User: The target is an acylphosphatase from Alphaproteobacteria, and the binder is a nanobody.

Target sequence: MPETAIHVYIEGRVQGVWFRGWTQKQAVKLGLSGWVRNLSDGRVEAVFAGEPAKVDTMLSLCRKGPPLARVDNITTSETDAPAGAGFETRPTT

Starting nanobody: QVQLVESGGGLVQAGGSLRLSCAASESISSLKHMGWFRQAPGPEREFVATIDADGVMTYYRNSVKGRFTISRDNAKNTVYLQMNNMKPEDTAVYYCAASTRSFLLYRYPYYYWGQGTQVTVSS

Structure prediction before any mutation:
Amino acid sequence: MPETAIHVYIEGRVQGVWFRGWTQKQAVKLGLSGWVRNLSDGRVEAVFAGEPAKVDTMLSLCRKGPPLARVDNITTSETDAPAGAGFETRPTT
Amino acid sequence: QVQLVESGGGLVQAGGSLRLSCAASESISSLKHMGWFRQAPGPEREFVATIDADGVMTYYRNSVKGRFTISRDNAKNTVYLQMNNMKPEDTAVYYCAASTRSFLLYRYPYYYWGQGTQVTVSS
């Protein structure tokens, strides 16, 4: 099966609402690798890699996000698969 | 039957900008996924950008990310492609495309296509 890797910027009320922890939990359930982090400009950034249908499901979940989030825009693009297995939370940059 | 008509193509200098428009013959709120594709001589037609029904989810080919922005105005039945910092390799015929299927179809076939608008980037 071809694997896909998608880079994501998420905008809205997305920091301070447990977005990173929620994202890691959902990605692990879907068997995806990649990472999530906050950006200093208020956005959340992530890479989701794995089976295309599972990546699509993850993106659909991100439209809502965790309960306290308000997601206004999600900008996506293709990217290289991240090194390593699993899904990590990265430091804010 | 949906008809899509592109406009806004033309000649631009490298580093310049163009804005393409795609007018739909029917309300685009029934068109779930819309996008832009391009075809240059030689290479196959390639995906450029897509946008879902409410405009929340966008997807870009990596070579245009950060330079191109897709948007939609459902009240005007129009989808746009703002192309900034253009390069000679962006030269192509640009096609607007649409599907009545949901946002998860950004990888699936588009059923409606425009006639195309030529974009030429000179060095």

Where do they meet?

Reply: The site spans a target helix, around P52 to R63, and neighbouring strands, including I6 and V71 to E78. Numbering runs sequentially along each chain, without an antibody scheme. All structures and binding effects here are computed, not measured.

User: The starting nanobody is our baseline. What about mutating it with D52H, D54G, L104F and R107S? Both CDR2 aspartates form salt bridges with target R63; in CDR3, L104 contacts target D56 and R107 grazes target P52.

Reply: This is predicted to impair binding severely. No reliable pose emerges, possibly because both charge partners of R63 disappear.

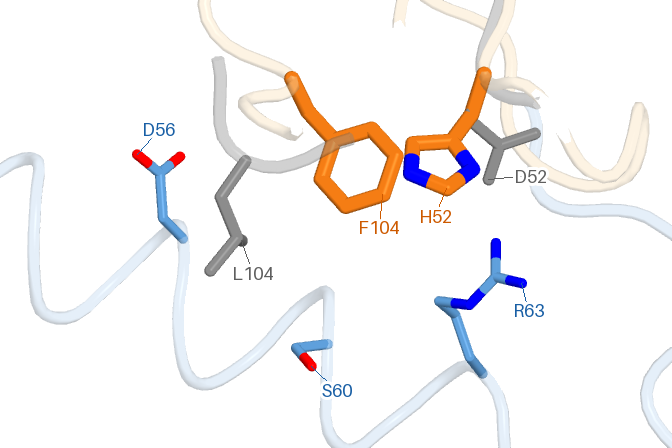
L104F and D52H overlaid on the earlier pose, with old side chains gray, new ones orange and target D56, S60 and R63 blue. Each close-up shows one of several predicted models, with close polar atoms joined by dashes; some don't hold up in repeat predictions, and the text doesn't count them.

User: And D54S, M57A, Y59R and F103D? Besides D54's salt bridge, M57 contacts target L59, R63 and I74, Y59 contacts target I6, T76 and S77, and F103 brushes target S60.

Reply: Predicted binding is greatly impaired, with no dependable pose. Stripping away hydrophobic surface along with a salt bridge may explain it.

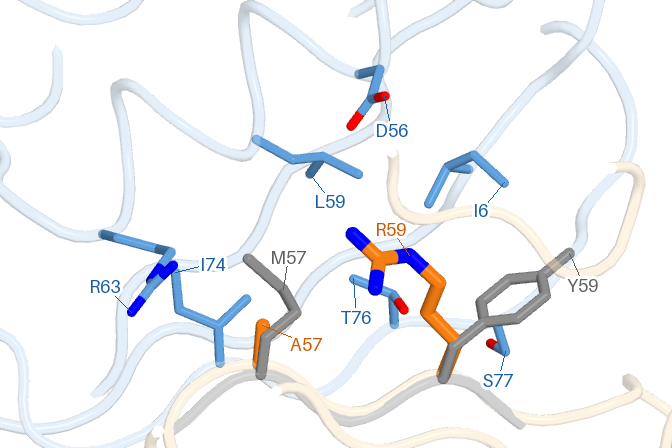
Y59R and M57A near target I6, L59 and I74.

User: Next come D54E, Y59W, L104V and Y106R. Of the original residues, only Y106 lacks a steady contact.

Reply: They are predicted to impair binding. E54 keeps the salt bridge and R106 adds one to target D56, but V104 leaves D56 and W59 trades target S77 for L59. Extra charge pairing apparently cannot compensate.

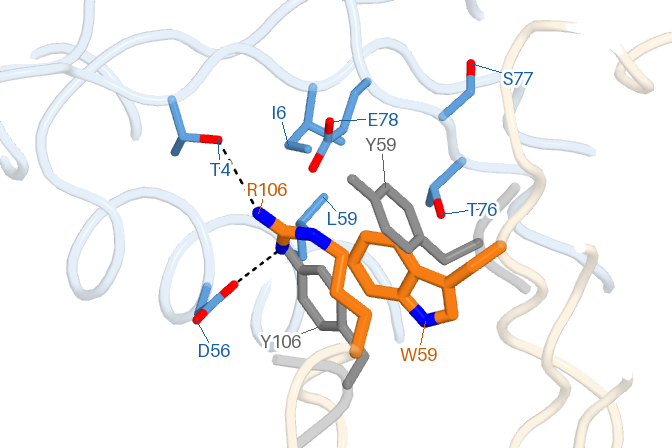
Y59W and Y106R near target I6, D56 and T76.

User: What of D52W, G55L, T58L and Y106V? G55 skims target N73, while T58 hydrogen-bonds with the backbone of target I74 and T76.

Reply: The model predicts much weaker binding and gives no trustworthy pose. Three bulkier residues may crowd CDR2 where it meets the target strand.

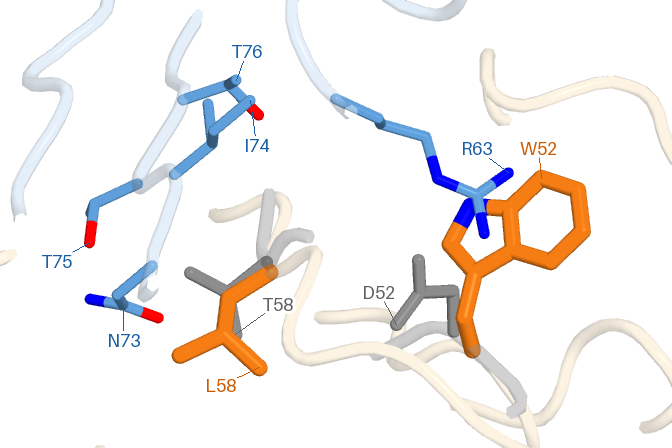
T58L and D52W near target R63, I74 and T76.

User: How about V56I, M57I, F103R and L105V? V56 rests on target N73 and pairs with I74's backbone, M57 and F103 sit as before, and L105 has no lasting partner.

Reply: This variant is predicted to improve binding and becomes the baseline. I56 adds packing on target I74, I57 keeps methionine's partners, R103 forms a salt bridge with target D56, and V105 reaches target I6. Branched hydrophobic residues plausibly suit this strand-rich surface, though no mutation is isolated.

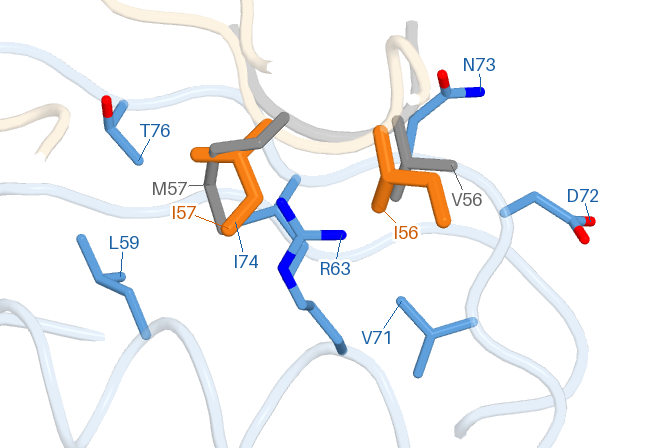
V56I and M57I near target L59, N73 and I74.

User: From there, D52Q, G55T, I57M and R103K? D52 and R103 hold salt bridges, G55 skims target N73, and I57 contacts target L59, R63 and I74.

Reply: A large drop in binding is predicted. Both bridges fade to glancing contacts, and I56 stops packing on target I74. Threonine may also distort a turn that needs glycine's flexibility.

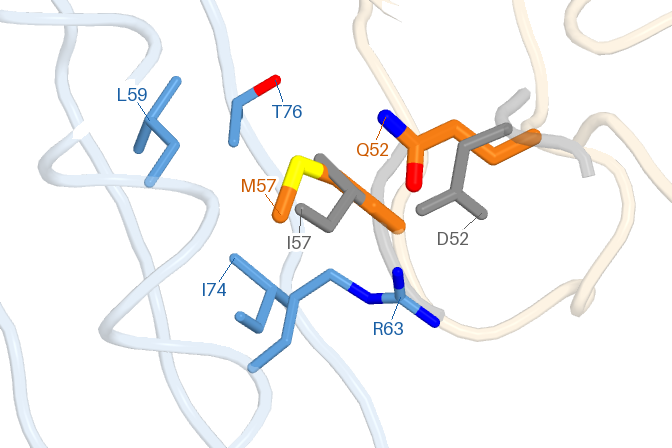
I57M and D52Q near target L59, R63 and I74.

User: Consider R103G and V105I, whose original residues touch target D56 and I6, respectively.

Reply: Predicted binding is essentially unchanged. The salt bridge goes, I105 moves onto target D56 and L59, and the framework gains contacts with target E78. The bridge thus seems dispensable, or these gains offset it.

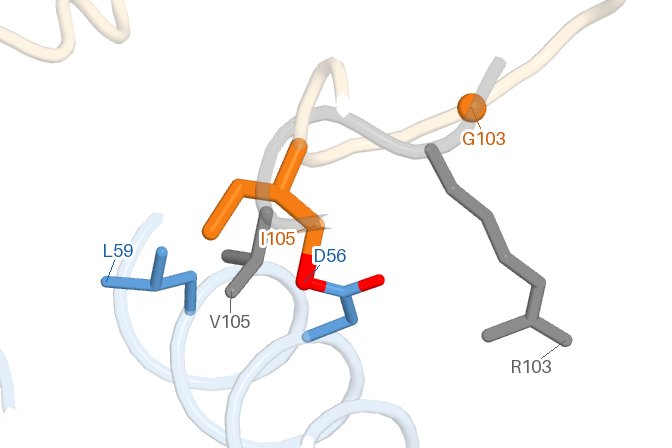
V105I and R103G near target D56 and L59, with the old binder overlaid on the new pose.

User: What about G55T, I57L, T58A and Y106R? The first three sit along the target's N73 to T76 strand, and Y106 now rests on target P52 and D56.

Reply: They are predicted to impair binding sharply, leaving the pose uncertain. Alanine lacks T58's hydroxyl, and losing glycine may strain the loop.

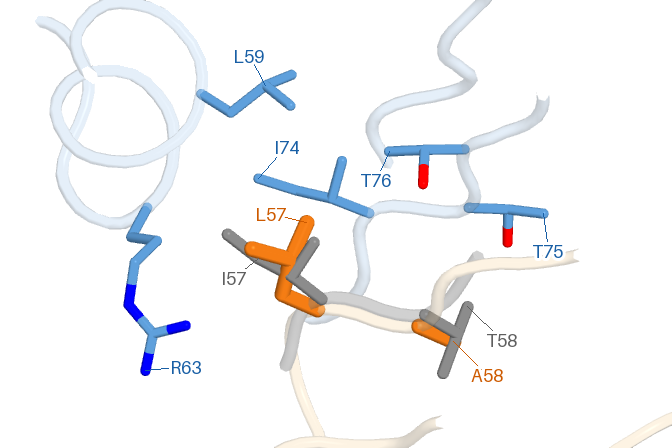
T58A and I57L near target L59, I74 and T76.

User: And D52Q, T58L, Y59N and V105Y? D52 pairs with target R63, T58 bonds to the strand, Y59 covers target I6 and T76 to E78, and V105 touches I6.

Reply: Binding is expected to suffer greatly. Q52 hydrogen-bonds to R63, L58 loses the side-chain bond to target I74, N59 only bonds to T76, and Y105 shifts to target P52. Uncovering hydrophobic I6 probably contributes.

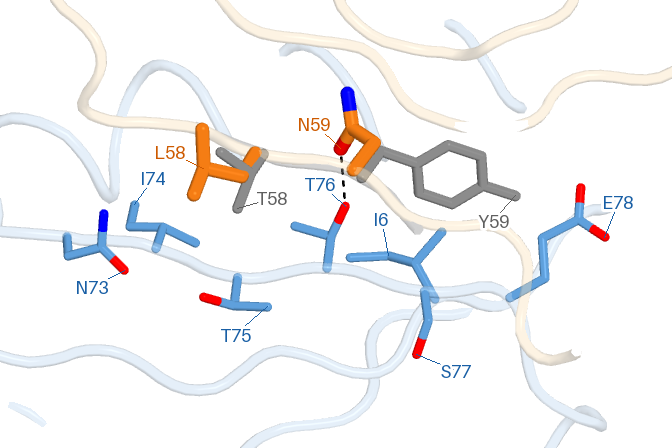
T58L and Y59N near target I6, I74 and T76.

User: Suppose we take I56H and T58G, where both original residues pair with target I74's backbone?

Reply: Predicted binding falls steeply, without a credible pose. Backbone bonds remain chemically possible, but the lost branched side chains may have kept this segment extended.

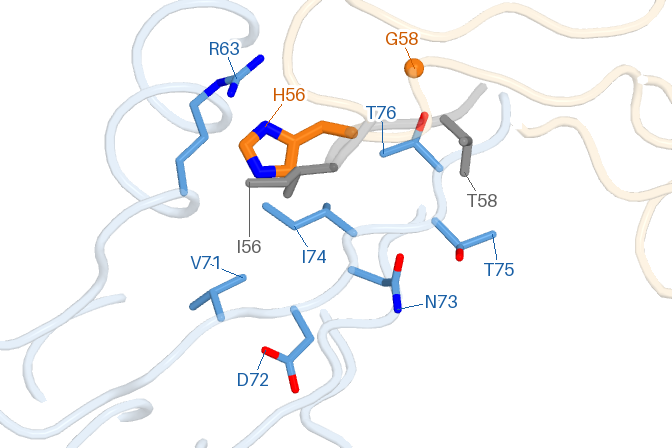
I56H and T58G overlaid on the earlier pose near target N73, I74 and T76.

User: Then T58S, Y59W, L104S and V105I? T58 bonds to the strand, Y59 and V105 share target I6, and L104 now only brushes target D56.

Reply: The prediction shows little change. S58 preserves all of threonine's hydrogen bonds and W59 still covers I6, although I105 loses contact. A hydroxyl at 58 and a ring at 59 appear sufficient here.

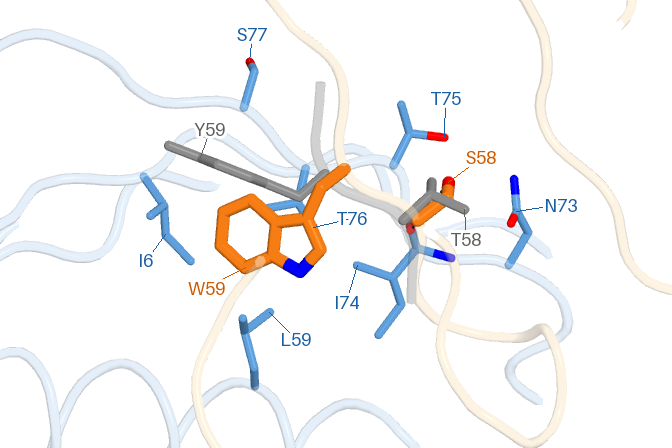
Y59W and T58S near target I6, I74 and T76.

User: What happens with I57M, T58L, Y59N and Y106K? The first three contact target I74 or T76, and Y106 lies on the target helix.

Reply: The set is predicted to impair binding. M57 keeps its partners and K106 forms a salt bridge with target E78, but the missing hydroxyl at 58 and ring at 59 likely outweigh that.

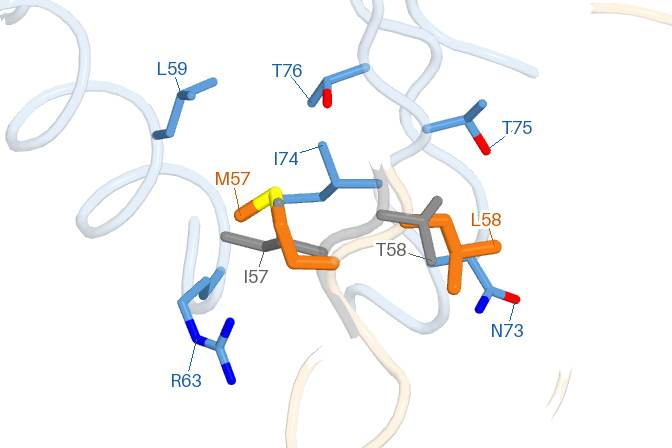
I57M and T58L near target L59, I74 and T76.

User: How do I57W and R107T fare? I57 sits among target L59, R63 and I74, while R107 has no steady partner.

Reply: Modelled binding is far weaker, and no clear pose forms. Tryptophan may be too large for the space between helix and strand.

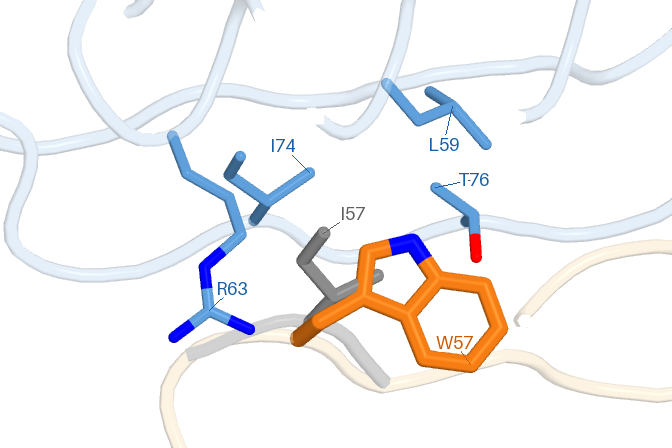
I57W near target L59, R63 and I74.

User: And G55Y, I56T, Y59L and Y106H? G55 and I56 adjoin target N73, Y59 covers target I6, and Y106 touches target P52 and D56.

Reply: These are predicted to impair binding heavily, with no reliable placement. Replacing the glycine and reducing hydrophobic coverage are both plausible causes.

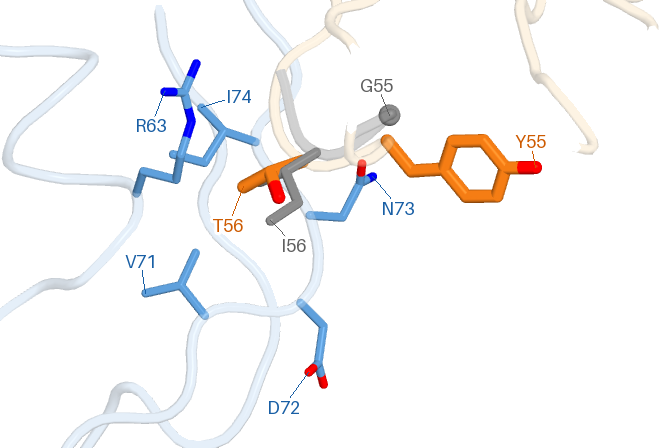
I56T and G55Y near target D72, N73 and I74.

User: What about L31F, D52N, L104I and Y110F? D52 pairs with target R63, L104 brushes target D56, and L31 in CDR1 and Y110 lack steady contacts.

Reply: The combination is predicted to improve binding, making it the baseline. N52 gives up the salt bridge, so that pairing is not essential, and neither phenylalanine engages the target. I104 packs on target L59 and S60, while I56 shifts from target I74 onto R63 and D72. Better packing against the helix may account for the gain.

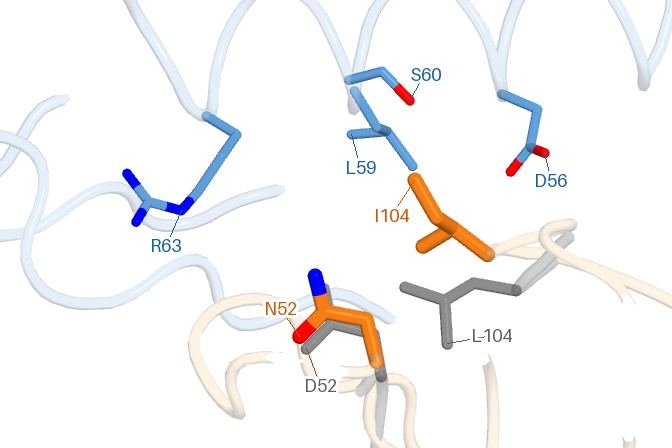
L104I and D52N near target L59, S60 and R63.

User: On that baseline, Y106T and R107L? Neither original residue holds a steady contact there.

Reply: Improved binding is predicted, and both mutations carry forward. T106 hydrogen-bonds to target D56 through side chain and backbone, V105 gains target P52 and V55, and L107 stays unengaged. The smaller threonine may let CDR3 settle against the helix.

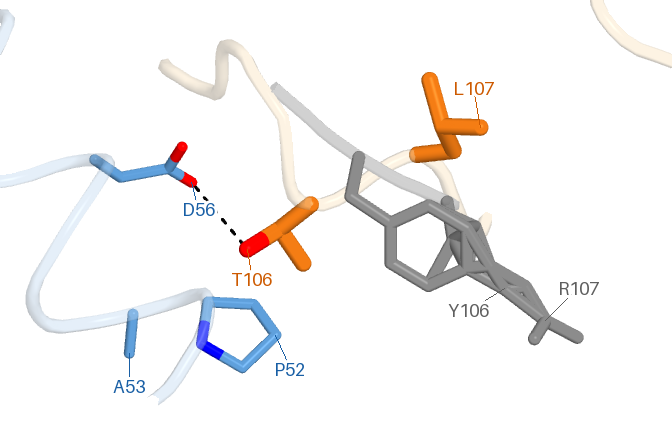
Y106T and R107L near target P52, A53 and D56.

User: And A53G and Y108D, at two binder positions without steady contacts?

Reply: Predicted binding stays about level, so the baseline stands. Neither replacement engages the target, which probably explains the tolerance.

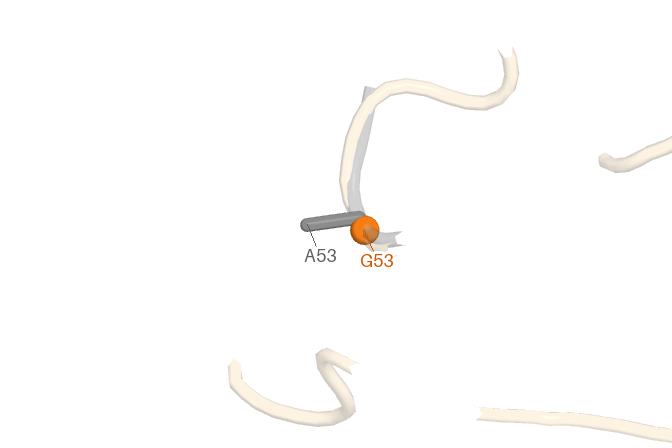
A53G, with no target residue close enough to draw.

User: What of D54R, I56E, T58V and V105A? D54 pairs with target R63, I56 and T58 bond to the strand, and V105 contacts target I6, P52, V55 and D56.

Reply: A major loss of binding is predicted, with no convincing pose. R54 would face another positive charge, while the other mutations remove hydrophobic packing or a hydroxyl.

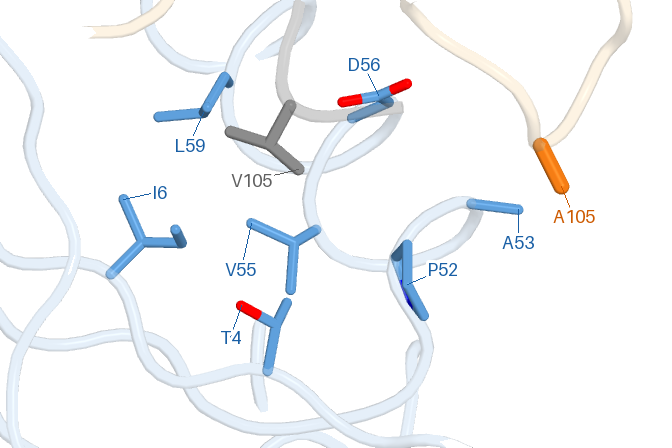
V105A overlaid on the earlier pose near target I6, P52 and V55.

User: How about Y59F and I104T? Y59 covers target I6 and T76 to E78, and I104 rests on target L59.

Reply: The pair is predicted to impair binding. F59 keeps the same partners, and T104 still touches L59 while adding a backbone bond to target D56. These contacts do not explain the decline.

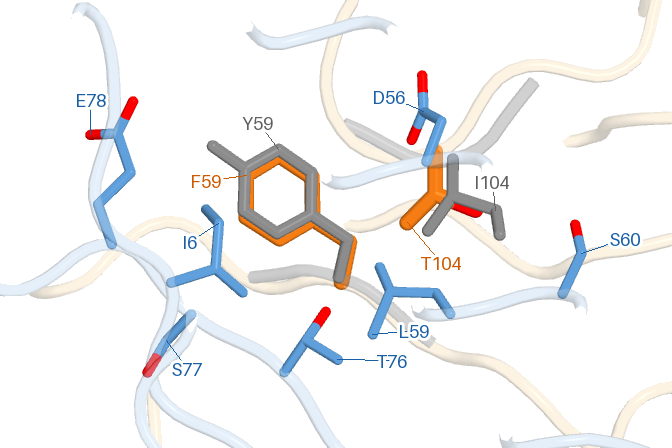
Y59F and I104T near target I6, D56 and L59.

User: Which design comes out best, and what does this target want?

Reply: The best carries L31F, D52N, V56I, M57I, F103R, L104I, L105V, Y106T, R107L and Y110F. Its interface is confidently modelled, and it is predicted to bind far better than the start.

Final nanobody: QVQLVESGGGLVQAGGSLRLSCAASESISSFKHMGWFRQAPGPEREFVATINADGIITYYRNSVKGRFTISRDNAKNTVYLQMNNMKPEDTAVYYCAASTRSRIVTLYPFYYWGQGTQVTVSS

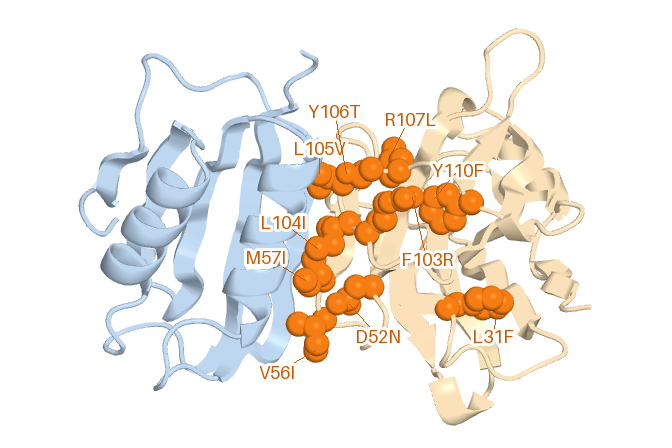
The final complex, with the target pale blue, the binder pale orange and changed side chains as orange spheres.

The predictions favor backbone pairing of binder I56, T58 and Y60 with target I74 and T76, supported by framework K65 bonding to target H7 and S77. They favor an acid at binder 54 facing target R63, glycine at 55, isoleucines at 56 and 57, a small hydroxyl side chain at 58 and an aromatic ring, preferably tyrosine, at 59 over target I6. In CDR3, they favor compact hydrophobic residues at 104 and 105 against the helix, and threonine at 106 bonding to target D56.

Since mutations come in groups, individual preferences remain inferences. The predictions argue against bulk at binder 55 or 57, removing the acid at 54 or the hydroxyl at 58, and relying on new salt bridges to replace lost packing.